# Fitting an antibody to a DUF1508 protein

How can an antibody grip a surface where greasy side chains, exposed backbone and opposite charges lie side by side? Nonpolar patches need covering, while buried polar groups need partners to replace the water they lose.

The target is a DUF1508 domain-containing protein from Bordetella hinzii: MPASTAVIPDRQESIMASWFELRRDGSGRYHFVLKDRHGETILTSNAYPSAAAAQAGIAAVQAHCTDGTCYLKEATGDGRCYFTLLQSDGKPIASSEVYGNEAARALAIQSLKDSGTTQDIRPAPAPAAARQTAVAMPAAAV

The starting antibody Fv is: VH: QVQLQESGPGLVAPSQSLSITCTVSGFSSTYPVDNWVRQPPGKGLEWLGMINVLGITRYNSALKSRLSISKDNSKSQVFLKMNSLHTDDTARYYCARRYKNYLAYWGQGTTVTVSS VL: DIVLTQSPASLSASVGETVTITCRASGNLDDDLAWYQQKQGKSPQLLVYYVDKLADGVPSRFSGSGSGTQYSLKINSLQPDDFGSYYCQHFDSLLTFGGGTKLEIK

In silico complex, binder last:
């Protein structure tokens, strides 16, 4: 907790750290999310075949997220929108979730620009089924 | 080097349909998004629509009911169809490939005249 | 939809002059603004992207600037090859051109 209780402070901007979460799904694939200071998701990656590949994806976000030319704006067939973050050479790093409109996408792009350089990377929680089982176990730091 | 070339009918009668083919050759980007743009004589550029690598399309809202964009990835071709032609549809029609958020590659354009 | 309003619609200038063309947007563009040059009888060509980045081969006498809803293209020391039409462009789900600015030799 910061010097005051940070669980639900008033809507103060930009002074709280963001973080990546490295996650493993039930199929054994990995992905990451980027969280803002309130725990809201800014970016969810595609799935990776290994933790190492997902960690490389995080590093690529950290390296490219402040460069506005690395943001490819895309649309779904039903008129909703998303973005893809690119490397400098045009190869994709991660795609965002789908937004209902361009304004929501623009806010999400700005949030990624502001927060994507964070070095705070937290380990993946246990898979959903194992997580339910792990609630009955001692600390996950085994 | 990326090259785009449009091929169209030249002269078309009103109320008929327009079909234009764009053939793309050379370097291929990892995220090709192809666009159609037209320019009536002496007037500005008007975006018509786009198609991405997955076949997802977006169209100019004012023209959407008359437009269809499709592609054949195996032949590197993009197609524009416009129905119910008016004389106001007389224009030079371009295909252009988007790189990131801008149109980096343009064809030479093909002129379509809609006249009786 | 975003509307782009260019001014002036036409402009006469002499070789060696400096000119500025403006593009005003109906909403914030988040720096996704490009400029195109179209010479008479030719296809448009990308000139400037992401507000102020010059496309390959574009001479440094061209410069872009702006933010938010107000953008400009400046051409220092006009050359004969610079006369033609200029268009601003924004992309955000839909692609939009400005109405164009015709730059003519005085």

Residues are numbered sequentially along each chain. Antibody residues are labelled heavy-chain or light-chain, and unlabelled ones belong to the target. All structures and binding effects are predictions from modelled interfaces, not measurements. Each candidate is built on the running best and compared with it.

## Around the Tyr71–Thr76 strand

Problem: What follows from heavy-chain Tyr31His (CDR-H1), heavy-chain Asn101Gly (CDR-H3) and light-chain Tyr50Ile (CDR-L2)?

Solution: Predicted binding is greatly reduced, with no reliable pose. Heavy-chain Tyr31 normally covers Leu72, Glu74 and Pro92, and heavy-chain Asn101 hydrogen-bonds to the backbone of Tyr71 and Lys73. Light-chain Tyr50 rests on Gly68 and Thr69 and hydrogen-bonds to Lys113. Losing both tyrosine rings and the amide probably removes too much support.

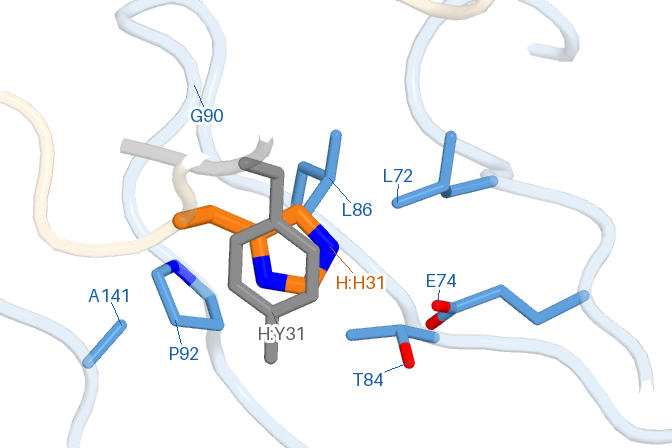
Heavy-chain Tyr31His near Leu72, Glu74 and Pro92, with the old side chain gray, the new one orange and target residues blue. Each close-up shows one of several predicted models, with close polar atoms joined by dashes; a bond that most other predictions lack is treated as absent in the text.

Problem: How do heavy-chain Ile56Leu (CDR-H2) and light-chain Ser93Leu (CDR-L3) fare?

Solution: The predicted effect is negative. Heavy-chain Leu56 loses isoleucine's contact with Thr76. Light-chain Leu93 lies against Glu74 and Ala75, giving up serine's hydrogen bonds to Glu102 and Arg105. Heavy-chain Arg98 and Asn101 also release the Lys73 backbone, and new heavy-chain Tyr99 contacts with Ser88 and Asp89 apparently cannot compensate.

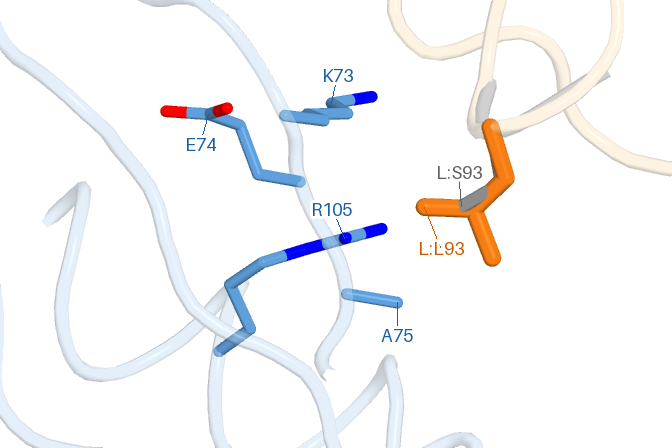
Light-chain Ser93Leu near Lys73, Glu74, Ala75 and Arg105, with the old binder overlaid on the new pose.

Problem: What about light-chain Asp31Lys (CDR-L1) with light-chain Leu95Thr (CDR-L3)?

Solution: Predicted affinity increases, and this becomes the running best. Neither position steadily touches the target, before or after. Heavy-chain Arg98 trades its Lys73 backbone bond for contact with Leu72, while light-chain Asp92 loses its Lys73 salt bridge and nears the like-charged Glu102. These contacts do not explain the gain.

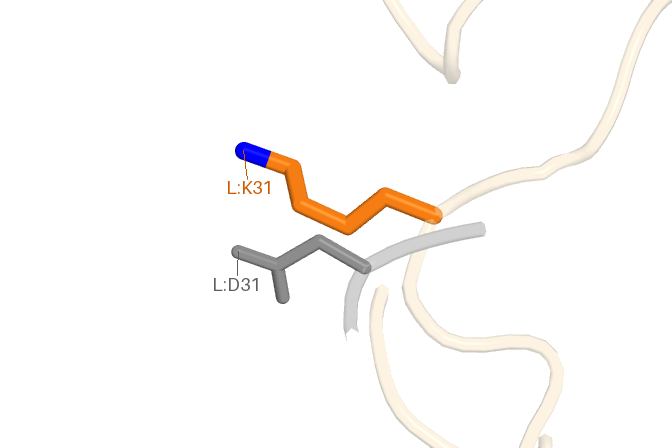
Light-chain Asp31Lys, with no target residue close enough to draw.

Problem: What happens with heavy-chain Arg58Ile (CDR-H2), light-chain Tyr50Pro and light-chain Ser93Ala?

Solution: This candidate is predicted to bind worse. Heavy-chain Ile58 keeps arginine's contact with Ala75, and light-chain Ala93 adds a backbone hydrogen bond to Lys73. However, light-chain Pro50 reaches only Thr69, where tyrosine also covered Gly68, and light-chain Lys53 leaves Thr69. Thinner coverage of this patch may be the cost.

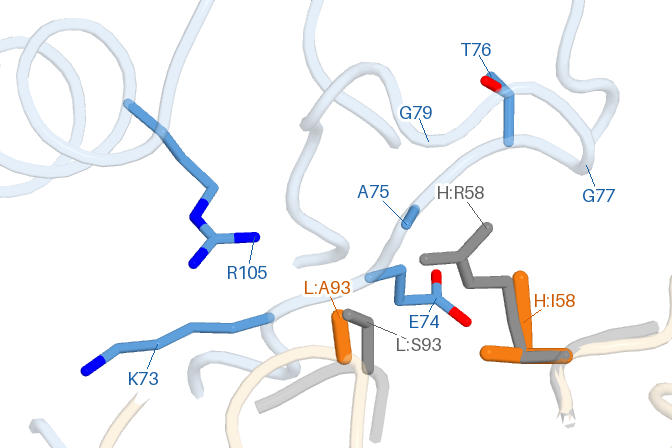
Light-chain Ser93Ala and heavy-chain Arg58Ile near Lys73, Glu74, Ala75 and Thr76.

Problem: What is the effect of heavy-chain Arg58Ser with heavy-chain Tyr99Asn (CDR-H3)?

Solution: Predicted binding is essentially unchanged, so the running best stays. Heavy-chain Ser58 only brushes Ala75, and heavy-chain Asn99 loses tyrosine's faint contact with the Ser88–Gly90 loop. New hydrogen bonds, from heavy-chain Asn52 to Tyr82 and heavy-chain Arg98 to the Lys73 backbone, may offset these small losses.

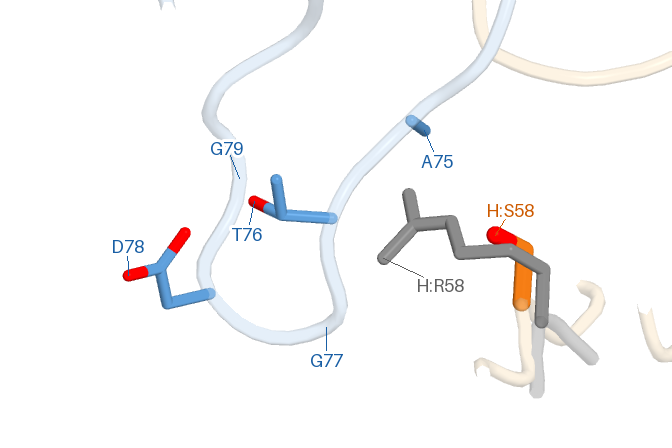
Heavy-chain Arg58Ser beside Ala75, Thr76 and Gly77.

## Light-chain loops and nearby charges

Problem: What comes of heavy-chain Tyr31Ser with light-chain Asp32Gln (CDR-L1) and Asp92Lys (CDR-L3)?

Solution: Predicted affinity decreases sharply, and the pose becomes uncertain. Serine lacks the ring that covered Leu72, Pro92 and Pro138. Light-chain Asp32 and Asp92 formed salt bridges with Lys73 and Arg105, respectively. Neutral glutamine cannot make one and lysine would repel arginine, so any of these mutations could contribute.

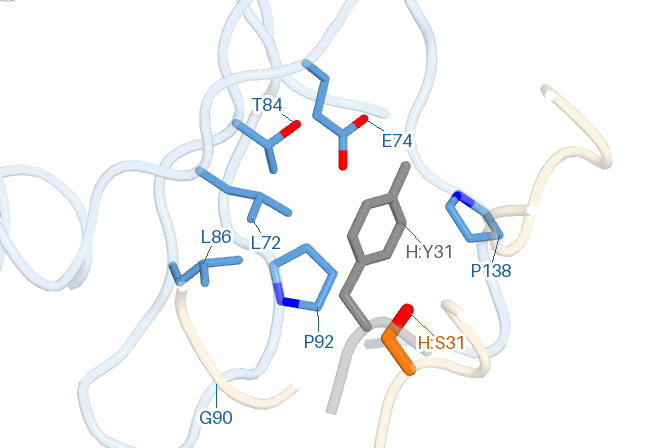
Heavy-chain Tyr31Ser near Leu72, Glu74 and Pro92, with the variant overlaid on the earlier design's pose.

Problem: How does light-chain Tyr50Asn combine with light-chain Ser93Leu?

Solution: The predicted effect is strongly negative, leaving no dependable pose. Light-chain Tyr50 lay over Gly68 and Thr69, and light-chain Ser93 against Ala75. Leucine here allowed a pose earlier, which casts suspicion on replacing the broad ring with a small amide.

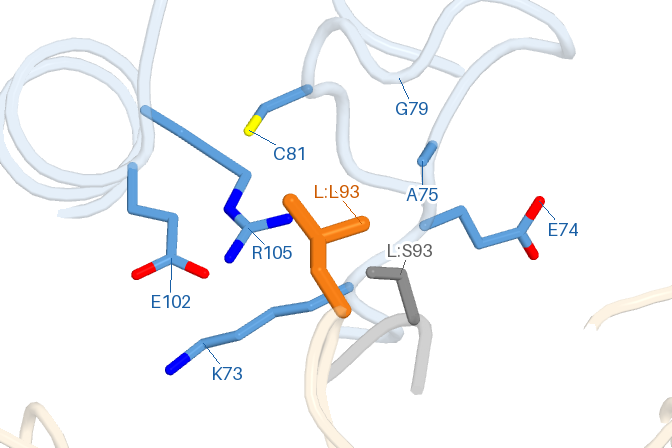
Light-chain Ser93Leu near Lys73, Glu74, Ala75 and Glu102.

Problem: What results from heavy-chain Asn52Ser (CDR-H2), heavy-chain Tyr102Trp (CDR-H3) and light-chain Ser93Arg?

Solution: The combination is expected to reduce affinity. Heavy-chain Ser52 loses only glancing contacts with Glu74 and Tyr82. Heavy-chain Trp102 newly reaches Thr69, and light-chain Arg93 keeps Ala75 while forming a salt bridge with Glu102. The contacts look richer, so they leave the decline unexplained.

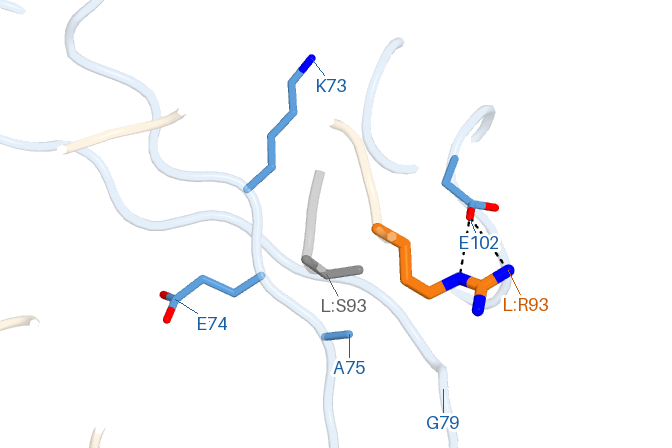
Light-chain Ser93Arg near Ala75 and Glu102.

## CDR-H3 and the surrounding loops

Problem: What if light-chain Ser93Arg is paired with heavy-chain Lys100Ser (CDR-H3)?

Solution: Predicted binding is much reduced, and no trustworthy pose emerges. Heavy-chain Lys100 lay along Thr69 and Leu86 and hydrogen-bonded to the Ser88 backbone, a span serine cannot match. Since light-chain Arg93 permitted a pose in the previous candidate, the shortened lysine is the likelier cause.

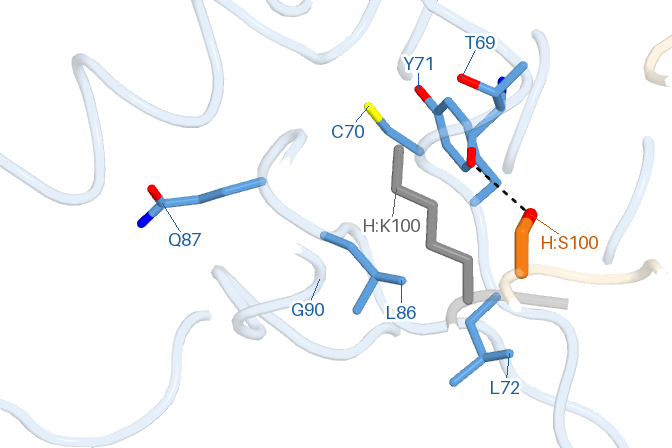
Heavy-chain Lys100Ser near Thr69, Leu72 and Leu86.

Problem: How do heavy-chain Tyr99Phe, Lys100Glu and Asn101Asp perform?

Solution: The candidate is predicted to bind far worse, without a settled pose. Heavy-chain Tyr99 only grazed the target, but its neighbours hydrogen-bonded to the backbone of Ser88 and Tyr71. Carboxylates cannot donate such bonds and are costly to bury near Leu72 and Leu86, which may explain the drop.

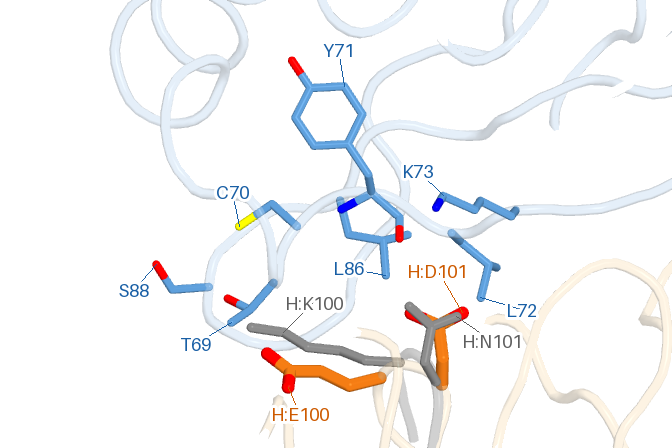
Heavy-chain Lys100Glu and Asn101Asp near Tyr71, Leu86 and Ser88, with the variant overlaid on the earlier design's pose.

Problem: What do heavy-chain Ile56Thr and light-chain Asp30Tyr (CDR-L1) bring?

Solution: Predicted binding is improved, and both mutations join the running best. Heavy-chain Thr56 skims Ala75, Thr76 and Gly77, where isoleucine pressed on Thr76. Light-chain Tyr30 exchanges a Lys73 salt bridge for contact with Ala106. Covering that helix surface may be worth more than the ion pair, although neither mutation is tried alone.

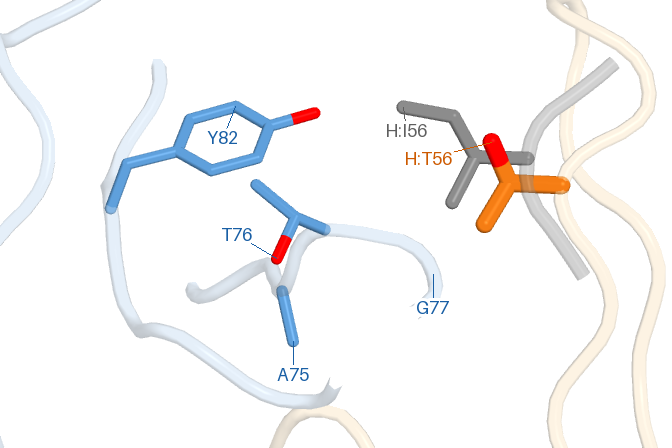
Heavy-chain Ile56Thr beside Ala75, Thr76 and Gly77.

Problem: What follows from heavy-chain Lys100Gly and Asn101Ser?

Solution: Predicted affinity decreases steeply, and the pose is unresolved. Glycine has no side chain to lay against Leu86 and Ser88, and serine may be too short to reproduce asparagine's bond to the Tyr71 backbone. Glycine could also loosen the loop.

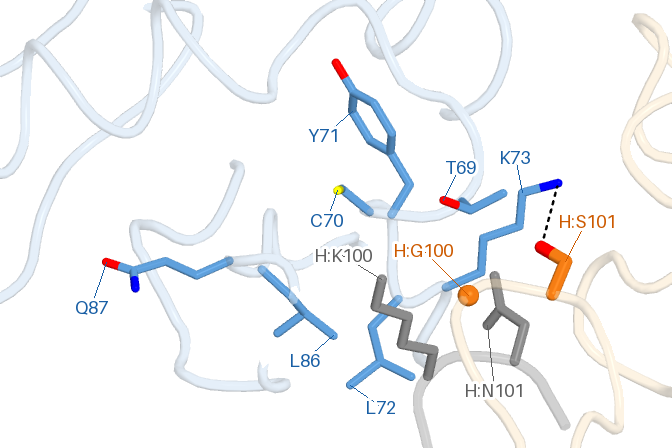
Heavy-chain Lys100Gly and Asn101Ser near Thr69, Tyr71 and Leu86.

## CDR-H1 and the light-chain contacts

Problem: How do heavy-chain Thr30Phe (CDR-H1), light-chain Tyr50Arg and light-chain Asp92Glu fare?

Solution: They are expected to reduce affinity greatly, and no convincing pose forms. Heavy-chain Thr30 merely brushed Gly90. Flexible, charged arginine may cover Gly68 and Thr69 poorly compared with tyrosine. Light-chain Glu92 retains the charge that paired with Arg105 but reaches farther. Their effects cannot be separated.

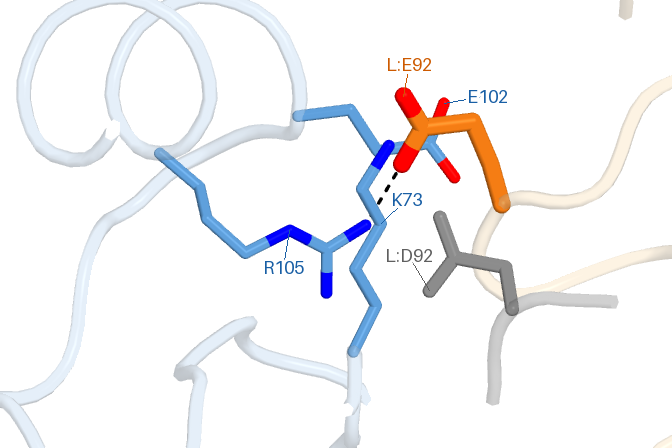
Light-chain Asp92Glu near Lys73, Glu102 and Arg105.

Problem: What happens with heavy-chain Val33Ile (CDR-H1), heavy-chain Val53Pro (CDR-H2) and light-chain Phe91Tyr (CDR-L3)?

Solution: The predicted effect is positive, giving a new running best. Heavy-chain Ile33 reaches Leu72, which valine did not steadily touch. Heavy-chain Pro53 drops a marginal Ala141 contact, and light-chain position 91 makes no lasting contact with either ring. Extra hydrophobic packing is a plausible explanation, though indirect effects of the other mutations remain possible.

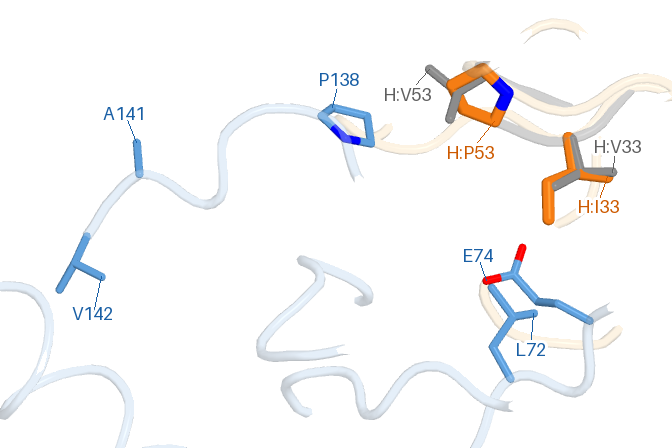
Heavy-chain Val33Ile and Val53Pro near Leu72, Glu74 and Ala141.

Problem: What about heavy-chain Tyr31Pro, heavy-chain Thr56Arg and light-chain Asp92Glu?

Solution: This candidate is predicted to bind much worse. Heavy-chain Pro31 still touches Leu72 and Pro92 but loses tyrosine's packing and hydrogen bond with Glu74, and heavy-chain Ile33 leaves Leu72. Heavy-chain Arg56, like threonine, only skims the surface. Light-chain Glu92 keeps the Arg105 salt bridge but leaves Lys73 and presses against the like-charged Glu102. Poorer packing and charge repulsion may both contribute.

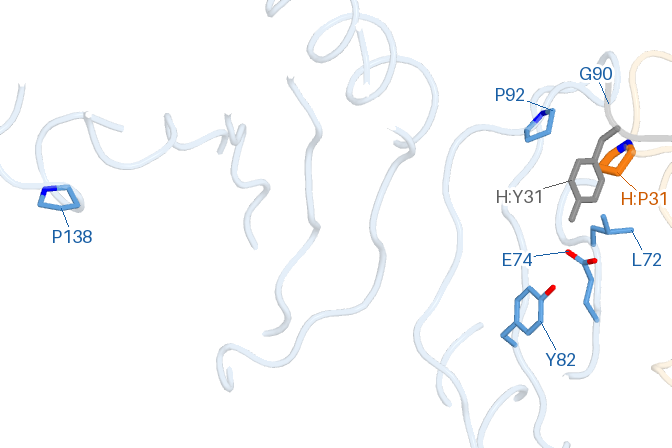
Heavy-chain Tyr31Pro near Leu72, Glu74 and Pro92.

## What the target asks of a binder

The best design carries heavy-chain Val33Ile, Val53Pro and Ile56Thr, and light-chain Asp30Tyr, Asp31Lys, Phe91Tyr and Leu95Thr. It is predicted to bind far better than the start, with a confidently modelled interface.

Its sequence is: VH: QVQLQESGPGLVAPSQSLSITCTVSGFSSTYPIDNWVRQPPGKGLEWLGMINPLGTTRYNSALKSRLSISKDNSKSQVFLKMNSLHTDDTARYYCARRYKNYLAYWGQGTTVTVSS VL: DIVLTQSPASLSASVGETVTITCRASGNLYKDLAWYQQKQGKSPQLLVYYVDKLADGVPSRFSGSGSGTQYSLKINSLQPDDFGSYYCQHYDSLTTFGGGTKLEIK

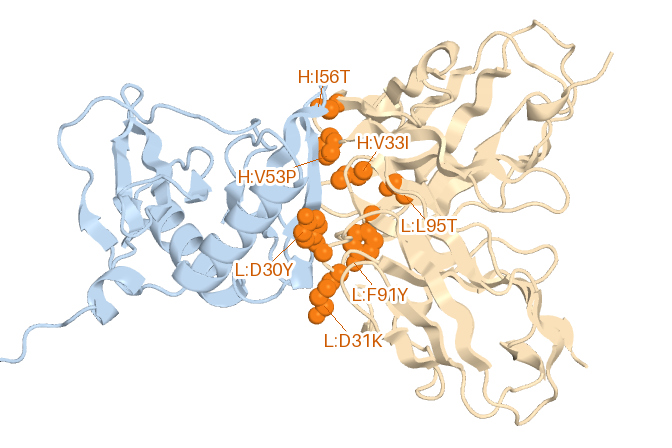
The final complex, with the target pale blue, the binder pale orange and side chains that differ from the start as orange spheres.

Because mutations always came in groups, preferences at single positions are inferences. On the heavy chain, the predictions favor Tyr31 to cover Leu72 and Pro92 while hydrogen-bonding to Glu74, with hydrophobic Ile33 also against Leu72. They favor the long Lys100, reaching Thr69, Leu86 and Ser88, and the neutral amide of Asn101, bonding to the Thr69 and Tyr71 backbone.

On the light chain, they favor aromatic Tyr50 over Gly68 and Thr69, and Tyr30 against Ala106. Short acidic side chains, Asp32 and Asp92, pair with Lys73 and Arg105, while small, polar Ser93 fits beside Glu74 and Ala75.

The predictions disfavor replacing heavy-chain Tyr31 or light-chain Tyr50, shortening or acidifying heavy-chain positions 100 and 101, lengthening or reversing the charge of light-chain Asp92, and adding bulk at light-chain position 93. The modelled gains all come from peripheral mutations that leave these central residues in place.